Mutating a minibinder against a Nitrosospira DUF4398 protein

The target, a DUF4398 domain-containing protein from an unclassified Nitrosospira: MALFLPGLIASGTPNAYGEDTNQSNSSEYHIARAKYYEETAMNLSIKAREQEQLLEHYEEKSYLYGKRAQDLQAHTWALMRKYRRASMENLTKAADHRRIGSDLEKNNYFSSRQQEDELISN

The starting binder, 65 residues long: QSDFKKLQRKIYKDSFELMVKLYQALRSSGVSPEDAAEVLKSFNSYFFKFTDILDKLEEKAEKED

Predicted structure:
Amino acid sequence: MALFLPGLIASGTPNAYGEDTNQSNSSEYHIARAKYYEETAMNLSIKAREQEQLLEHYEEKSYLYGKRAQDLQAHTWALMRKYRRASMENLTKAADHRRIGSDLEKNNYFSSRQQEDELISN
Amino acid sequence: QSDFKKLQRKIYKDSFELMVKLYQALRSSGVSPEDAAEVLKSFNSYFFKFTDILDKLEEKAEKED
Repeated sequence: MALFLPGLIASGTPNAYGEDTNQSNSSEYHIARAKYYEETAMNLSIKAREQEQLLEHYEEKSYLYGKRAQDLQAHTWALMRKYRRASMENLTKAADHRRIGSDLEKNNYFSSRQQEDELISN
Repeated sequence: QSDFKKLQRKIYKDSFELMVKLYQALRSSGVSPEDAAEVLKSFNSYFFKFTDILDKLEEKAEKED
């Protein structure tokens, strides 16, 4: 049961190896941060789904809980809301990092092509 | 008690599911991860605006003002 796209879950390619001193300027660093935030968002969405299922249980079986039924439903709803908002906040952070990584990658490619052309010609 | 609470819960649930489906559709159509993520960022901005308003309306309705 995959709640997220396969592209949101990277299967363990941590390219954080090798960049030590200036990580915020590395495309690989930002892509790794994006994947971290995407994984975090997935975990939070799983927690939200668990609360959703529990809320459905409390609503369907409210007669089992007597006077506590409304308090259990309110608490479960509050947790579900919290986890879904946190999940979406993490996806926003992931998107910011993916944009930065893409921009850095394009800049590095352009610079390398200019240097190569200069070396070849005269 | 609350048809409004049921509506609010449906909006939270359906908006998240729509976001996931939107990302999937964008990527399947060949949109880059970076561009698809920018669409999701925009979607999340509206989601927070909608849910903040709904939360305040729920608070107002509970006070019966």

The binder lays two helices against a helical face of the target. From the first, Tyr12 and Phe16 rest on a patch including target Trp77, Arg81 and Met88. From the second, Asp52, Asp55 and Glu58 pair with target Arg85 and Arg81. All structures and binding effects here are computed estimates, untested by experiment. Each mutant is compared with its parent, the best design so far.

1. Problem: Changing glutamine 8 to tyrosine, serine 15 to histidine and phenylalanine 47 to proline improves predicted binding. Agree or disagree? Solution: Disagree; it is far worse. In the parent, Gln8 touches target Trp77 and Phe47 touches target Met88, while Ser15 has no lasting contact. The mutant cannot be placed reliably. Proline may disrupt the second helix, but no mutation is isolated.

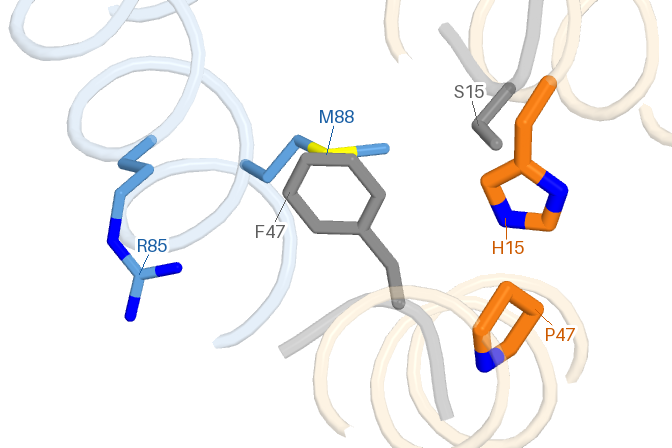
Phenylalanine 47 to proline and serine 15 to histidine, overlaid on the parent's pose near target Arg85 and Met88, with old side chains gray, new ones orange and target residues blue. Throughout, dashed lines are the polar contacts of just the one model drawn; the description keeps to bonds found in a majority of the models.

2. Problem: Could you say whether glutamine 1 to histidine, glutamate 38 to isoleucine and aspartate 52 to phenylalanine are favourable together? Solution: They are predicted to be very unfavourable. No dependable pose emerges. Binder Glu38 and Asp52 form salt bridges with target Arg99 and Arg85 in the parent, and hydrophobic replacements cannot supply that charge, a plausible cause.

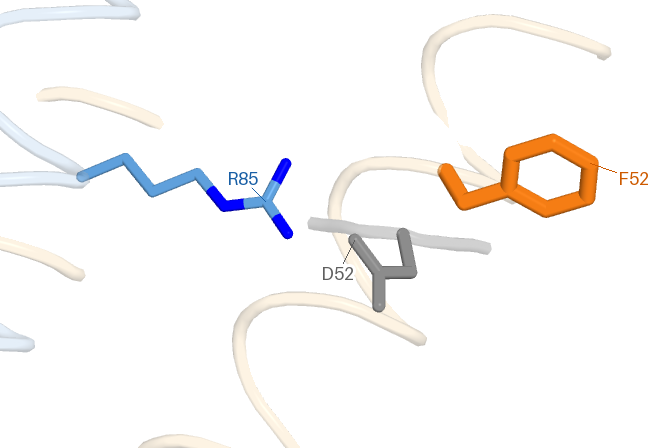
Aspartate 52 to phenylalanine beside target Arg85.

3. Problem: Is combining glutamine 8 to isoleucine, glutamate 34 to serine and glutamate 62 to leucine deleterious? Solution: No; the predicted advantage is large, and this becomes the parent. Ile8 only grazes target Trp77, Ser34 trades target Arg98 and Ser102 for a brush with Arg99, and Leu62 makes no lasting contact. The binder shifts, bringing Tyr23 to target Glu38 and Phe16 to target Ser87, while its own Glu38 leaves target Arg99. The new seating may explain the gain, which belongs to the three jointly.

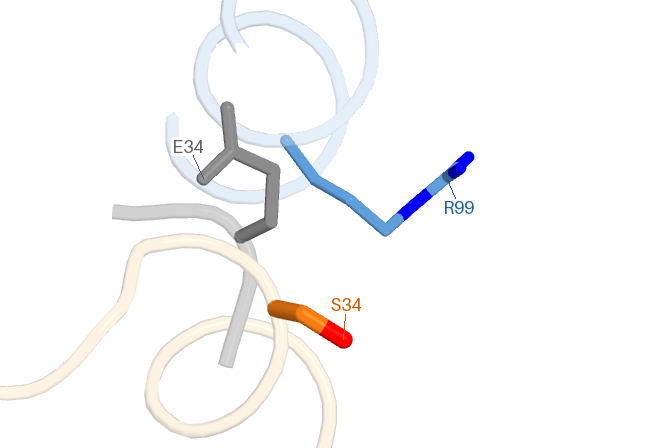
Glutamate 34 to serine near target Arg99, with the parent overlaid on the mutant's pose.

4. Problem: Do lysine 13 to phenylalanine, valine 20 to glutamate and glutamate 58 to aspartate make a stronger binder? Solution: No, a far weaker one in the model. Phe13 reaches target Trp77 and Met80 but gives up the salt bridge to Glu52, and the shorter Asp58 loses target Arg81. Glu20 gains bridges to target Arg49 and Arg84, yet the pose moves, costing Tyr23 its hydrogen bond and Phe16 some packing. New salt bridges evidently guarantee little.

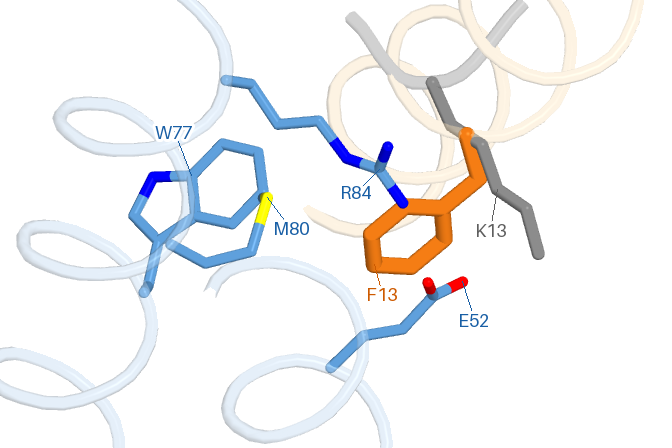
Lysine 13 to phenylalanine among target Glu52, Trp77, Met80 and Arg84.

5. Problem: Does leucine 40 to threonine tighten or loosen the modelled complex? Solution: It loosens it greatly. Leu40 only skims target Thr92 and Ala95, but with threonine those contacts vanish, the binder shifts, and Tyr23 leaves target Glu38 and Leu91. Leucine's hydrophobic bulk probably supports the arrangement of the helices.

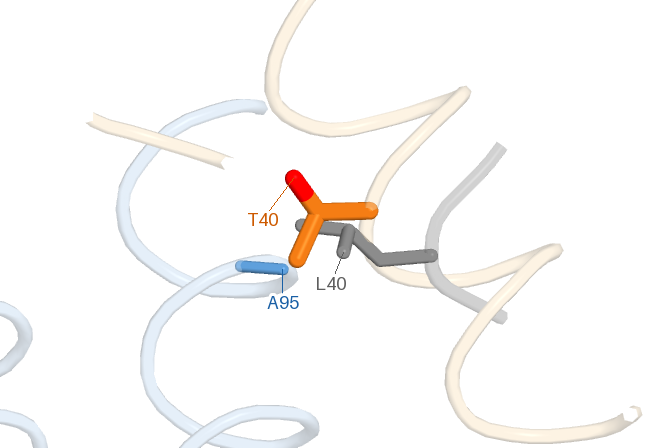
Leucine 40 to threonine near target Ala95.

6. Problem: The aspartate 52 to tyrosine mutant is predicted to outdo the parent. Agree or disagree? Solution: Disagree; it does far worse. The carboxylate that pairs with target Arg85 is gone, and the model finds no convincing placement. Together with mutant 2, this suggests that an aromatic ring is a poor substitute for the acid.

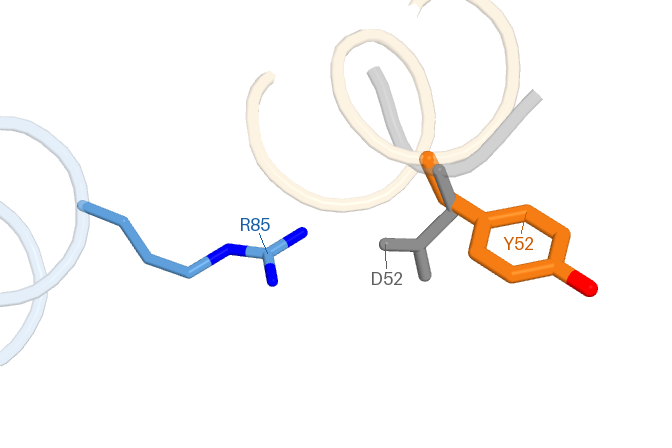
Aspartate 52 to tyrosine beside target Arg85.

7. Problem: Would you call tyrosine 23 to glycine a favourable change? Solution: The prediction is unfavourable. Tyr23 hydrogen-bonds to target Glu38 and lies against Leu91, Ala94 and Ala95. Glycine keeps none of this and is also a poor helix former.

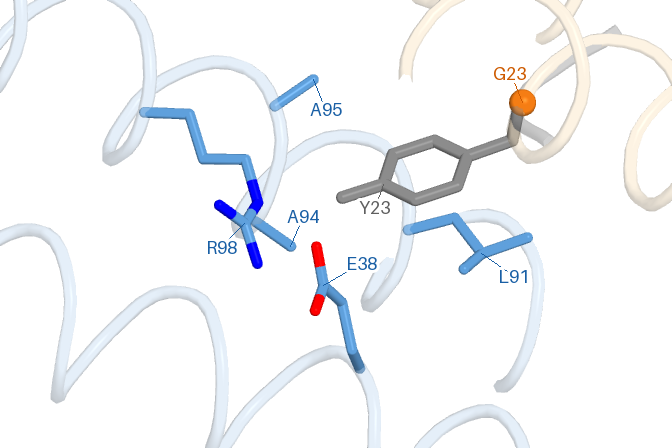
Tyrosine 23 to glycine among target Glu38, Leu91, Ala94, Ala95 and Arg98.

8. Problem: Is tyrosine 23 to leucine deleterious? Solution: Yes, severely so in the model. Leu23 retains only target Leu91, and binder Arg27 loses its packing on target Arg98. Both substitutions suggest that the site wants tyrosine's reach and hydroxyl, though the contacts do not clearly explain why leucine fares worse than glycine.

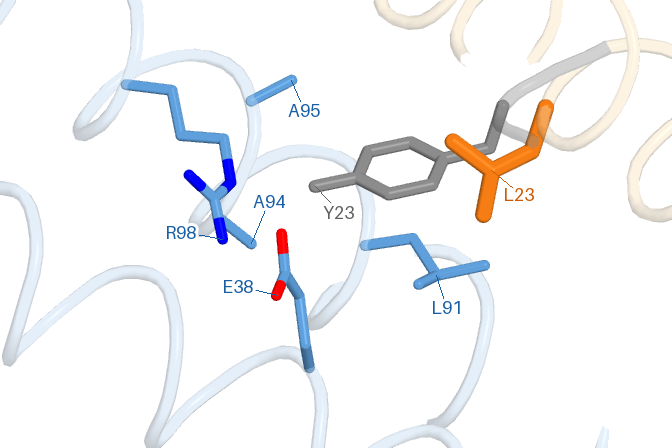
Tyrosine 23 to leucine among target Glu38, Leu91, Ala94, Ala95 and Arg98.

9. Problem: Is the arginine 9 to proline mutant a stronger binder? Solution: No, it is predicted to be much weaker. Arg9 lies along target Leu55 and Trp77 and pairs with Glu59; proline keeps only Trp77. Lacking a backbone amide hydrogen, it probably strains the first helix too.

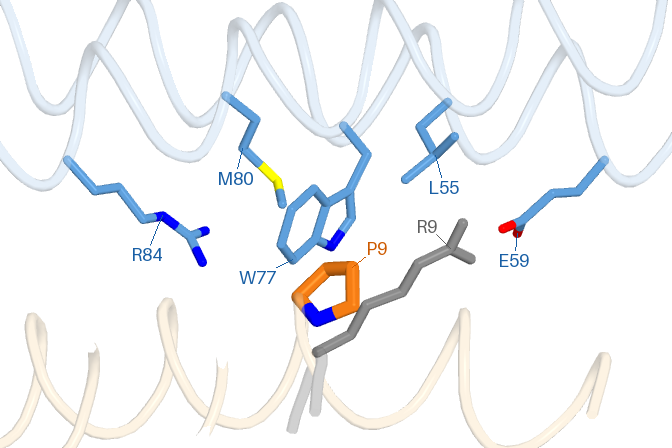
Arginine 9 to proline near target Leu55, Glu59 and Trp77.

10. Problem: In the model, does glutamate 58 to glutamine tighten or loosen the complex? Solution: Neither; it is essentially unchanged. Position 58 loses its salt bridge to target Arg81, but binder Asp52 picks one up, and the Phe48 backbone gains a hydrogen bond to target Arg85. The charge at 58 appears dispensable.

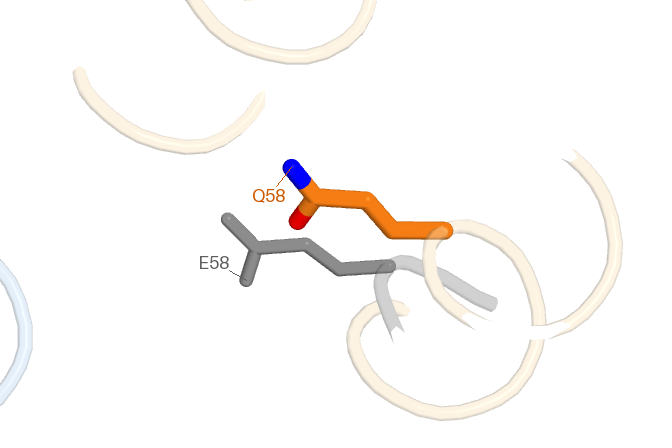
Glutamate 58 to glutamine, with the parent overlaid on the mutant's pose and no target residue near enough to draw.

11. Problem: Glutamate 58 to tyrosine gives a better predicted binder. Agree or disagree? Solution: Agree, and it becomes the parent. In place of the bridge to target Arg81, Tyr58 packs against target Leu55 and Trp77 and hydrogen-bonds to Glu59. Binder Lys5 and Arg9 gain contacts too. Since glutamine is neutral, the benefit likely comes from the ring and hydroxyl rather than from removing charge.

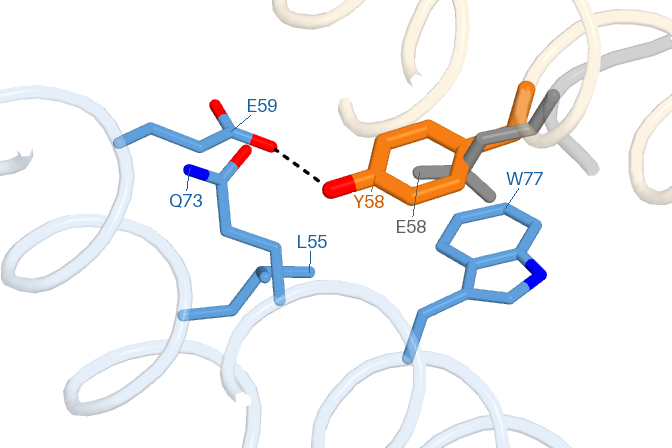
Glutamate 58 to tyrosine near target Leu55, Glu59, Gln73 and Trp77, with the parent overlaid on the mutant's pose.

12. Problem: Could you say whether lysine 13 to arginine is favourable? Solution: It is computed to be neutral, so lysine stays. Arginine keeps the bridge to target Glu52 and adds packing on Arg84, but approaches the like charge of target Arg49. These effects may cancel.

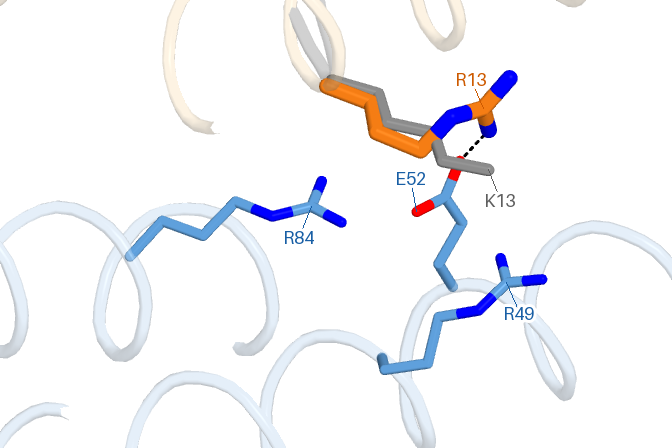
Lysine 13 to arginine among target Arg49, Glu52 and Arg84.

13. Problem: Is phenylalanine 48 to asparagine deleterious? Solution: No, it is predicted to be neutral, and is not kept. Asn48 loses target Glu89 but still rests on Arg85. The hydrogen bond to that arginine comes from the binder's backbone and survives, which may explain the tolerance.

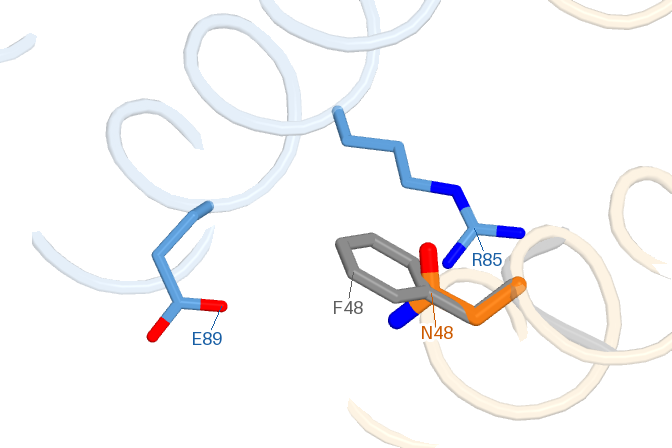
Phenylalanine 48 to asparagine beside target Arg85 and Glu89.

14. Problem: Do asparagine 44 to valine, phenylalanine 48 to asparagine and isoleucine 53 to threonine make a stronger binder? Solution: No, predicted binding is about the same, so the parent stands. Val44 settles on target Met88 and Thr92, which Asn44 only brushes. Asn48 again loses target Glu89, and position 53 stays clear of the target. Binder Lys41 gains a salt bridge while Lys13 loses one.

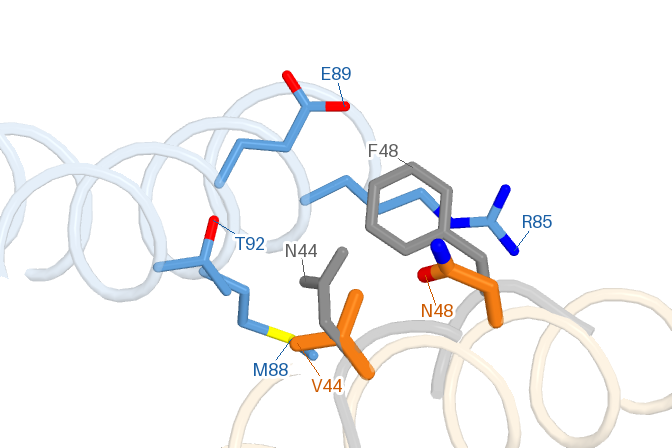
Phenylalanine 48 to asparagine and asparagine 44 to valine near target Arg85, Met88, Glu89 and Thr92.

15. Problem: Do glutamine 24 to methionine, proline 33 to histidine and aspartate 55 to glutamate tighten or loosen the modelled complex? Solution: Neither, and they are set aside. His33 adds target Arg98 to proline's contacts, while Met24 drops a faint touch on target Phe4 and Leu5. Glu55 still lies on target Trp77 and Arg81, but without aspartate's hydrogen bond and salt bridge. Gains and losses may balance.

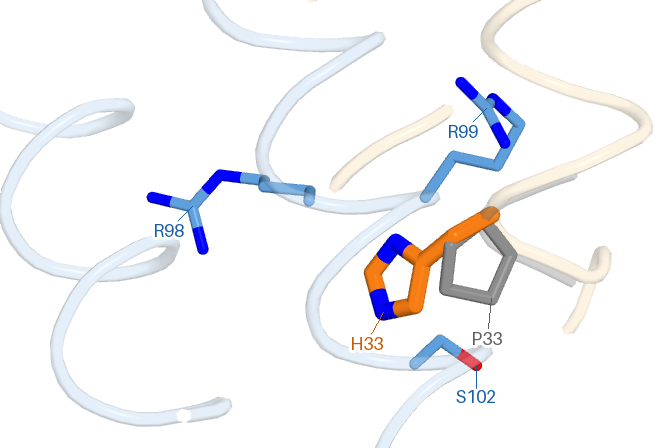
Proline 33 to histidine beside target Arg98, Arg99 and Ser102.

16. Problem: Glutamine 1 to histidine improves predicted binding. Agree or disagree? Solution: Disagree; it is about equal, and glutamine stays. Neither residue at this terminal position holds on to the target. That hints that mutant 2 suffers from its other mutations, although its parent differs.

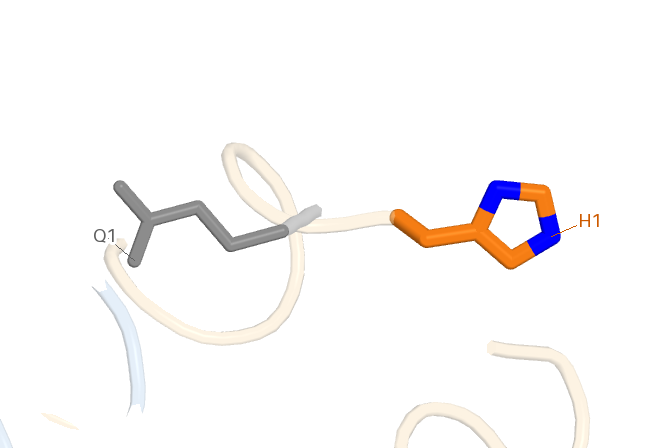
Glutamine 1 to histidine, with the parent overlaid on the mutant's pose and no target residue near enough to draw.

17. Problem: Would you call asparagine 44 to valine favourable on its own? Solution: Yes, the model favours it, and it becomes the parent. Valine replaces a glancing polar contact with hydrophobic packing on target Met88. Binder Phe48 also meets that methionine, Leu40 reaches target Leu91, and Arg9 takes over target Glu52 from Lys13. A snugger nonpolar cluster is the likely benefit, which the accompanying mutations in mutant 14 may mask.

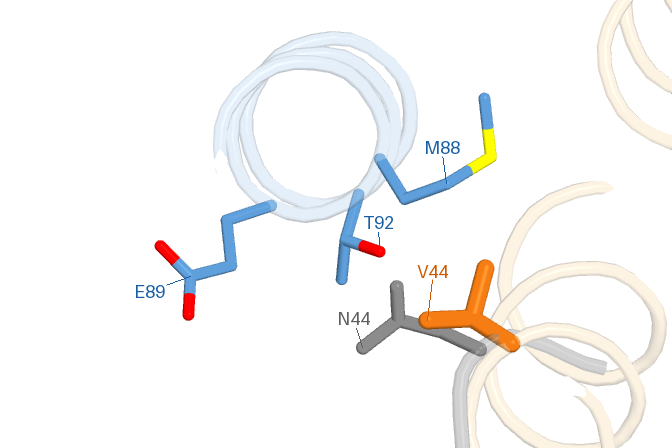
Asparagine 44 to valine near target Met88, Glu89 and Thr92.

18. Problem: Is combining leucine 40 to tryptophan, phenylalanine 48 to tyrosine and leucine 62 to phenylalanine deleterious? Solution: No, it is neutral in the model, and the parent remains. Trp40 spreads from target Leu91 to Met88 and Thr92, but Val44 loses that methionine and Tyr48 lacks the backbone bond to target Arg85. Phe62 covers target Gln70, Gln73 and Ala74, as Leu62 by now does. Extra bulk seems merely to redistribute contacts.

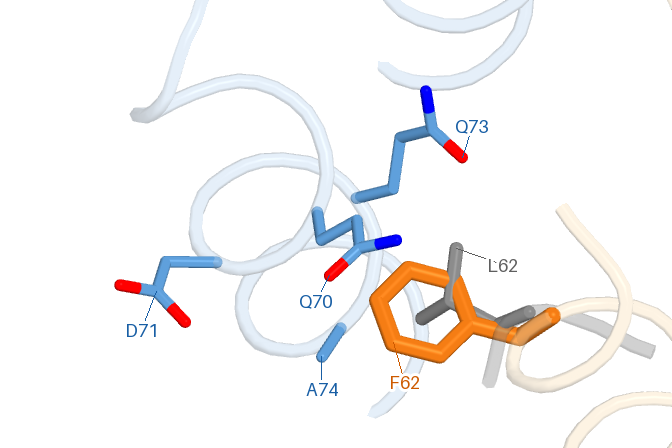
Leucine 62 to phenylalanine beside target Gln70, Asp71, Gln73 and Ala74.

19. Problem: Is the arginine 27 to phenylalanine mutant a stronger binder? Solution: No, it is expected to bind about as well, and is not adopted. Arg27 pairs with target Glu38 but sits near the positive Arg98. Phenylalanine removes both attraction and repulsion while resting on target Ala95 and Arg98, plausibly an even trade.

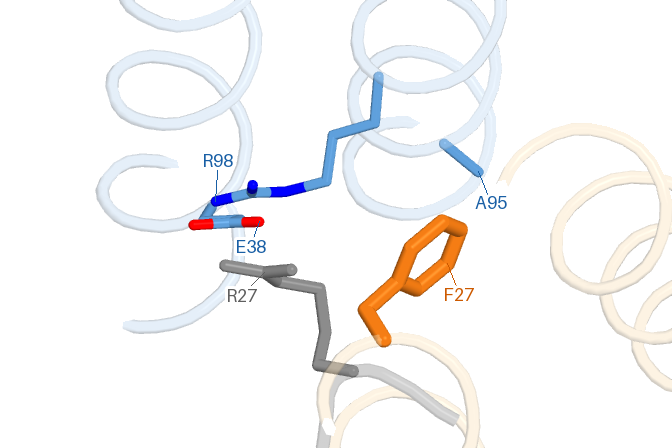
Arginine 27 to phenylalanine among target Glu38, Ala95 and Arg98.

The best design is mutant 17, carrying Ile8, Ser34, Val44, Tyr58 and Leu62. It is predicted to bind far better than the starting binder, with a confidently modelled interface.

Its sequence: QSDFKKLIRKIYKDSFELMVKLYQALRSSGVSPSDAAEVLKSFVSYFFKFTDILDKLYEKALKED

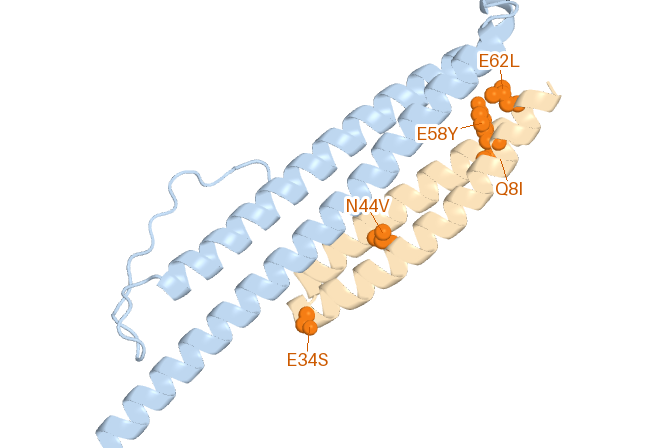
The whole final complex, with the target pale blue, the binder pale orange and side chains that differ from the start as orange spheres.

What, then, does this target want? The predictions favour tyrosines at binder positions 23 and 58, each combining packing with a hydrogen bond to a target glutamate, Glu38 and Glu59 respectively. They favour valine at 44 against target Met88 and hydrophobic bulk at 40 near target Leu91. Aspartate at 52 suits target Arg81 and Arg85, and arginine at 9 suits target Glu52 and Glu59. Binder Tyr12 and Phe16 cover the central patch, though neither is tested by mutation, while positions 1, 13, 27 and 48 tolerate some change. The predictions argue against proline within the helices, aromatics at 52, threonine at 40 and smaller side chains at 23.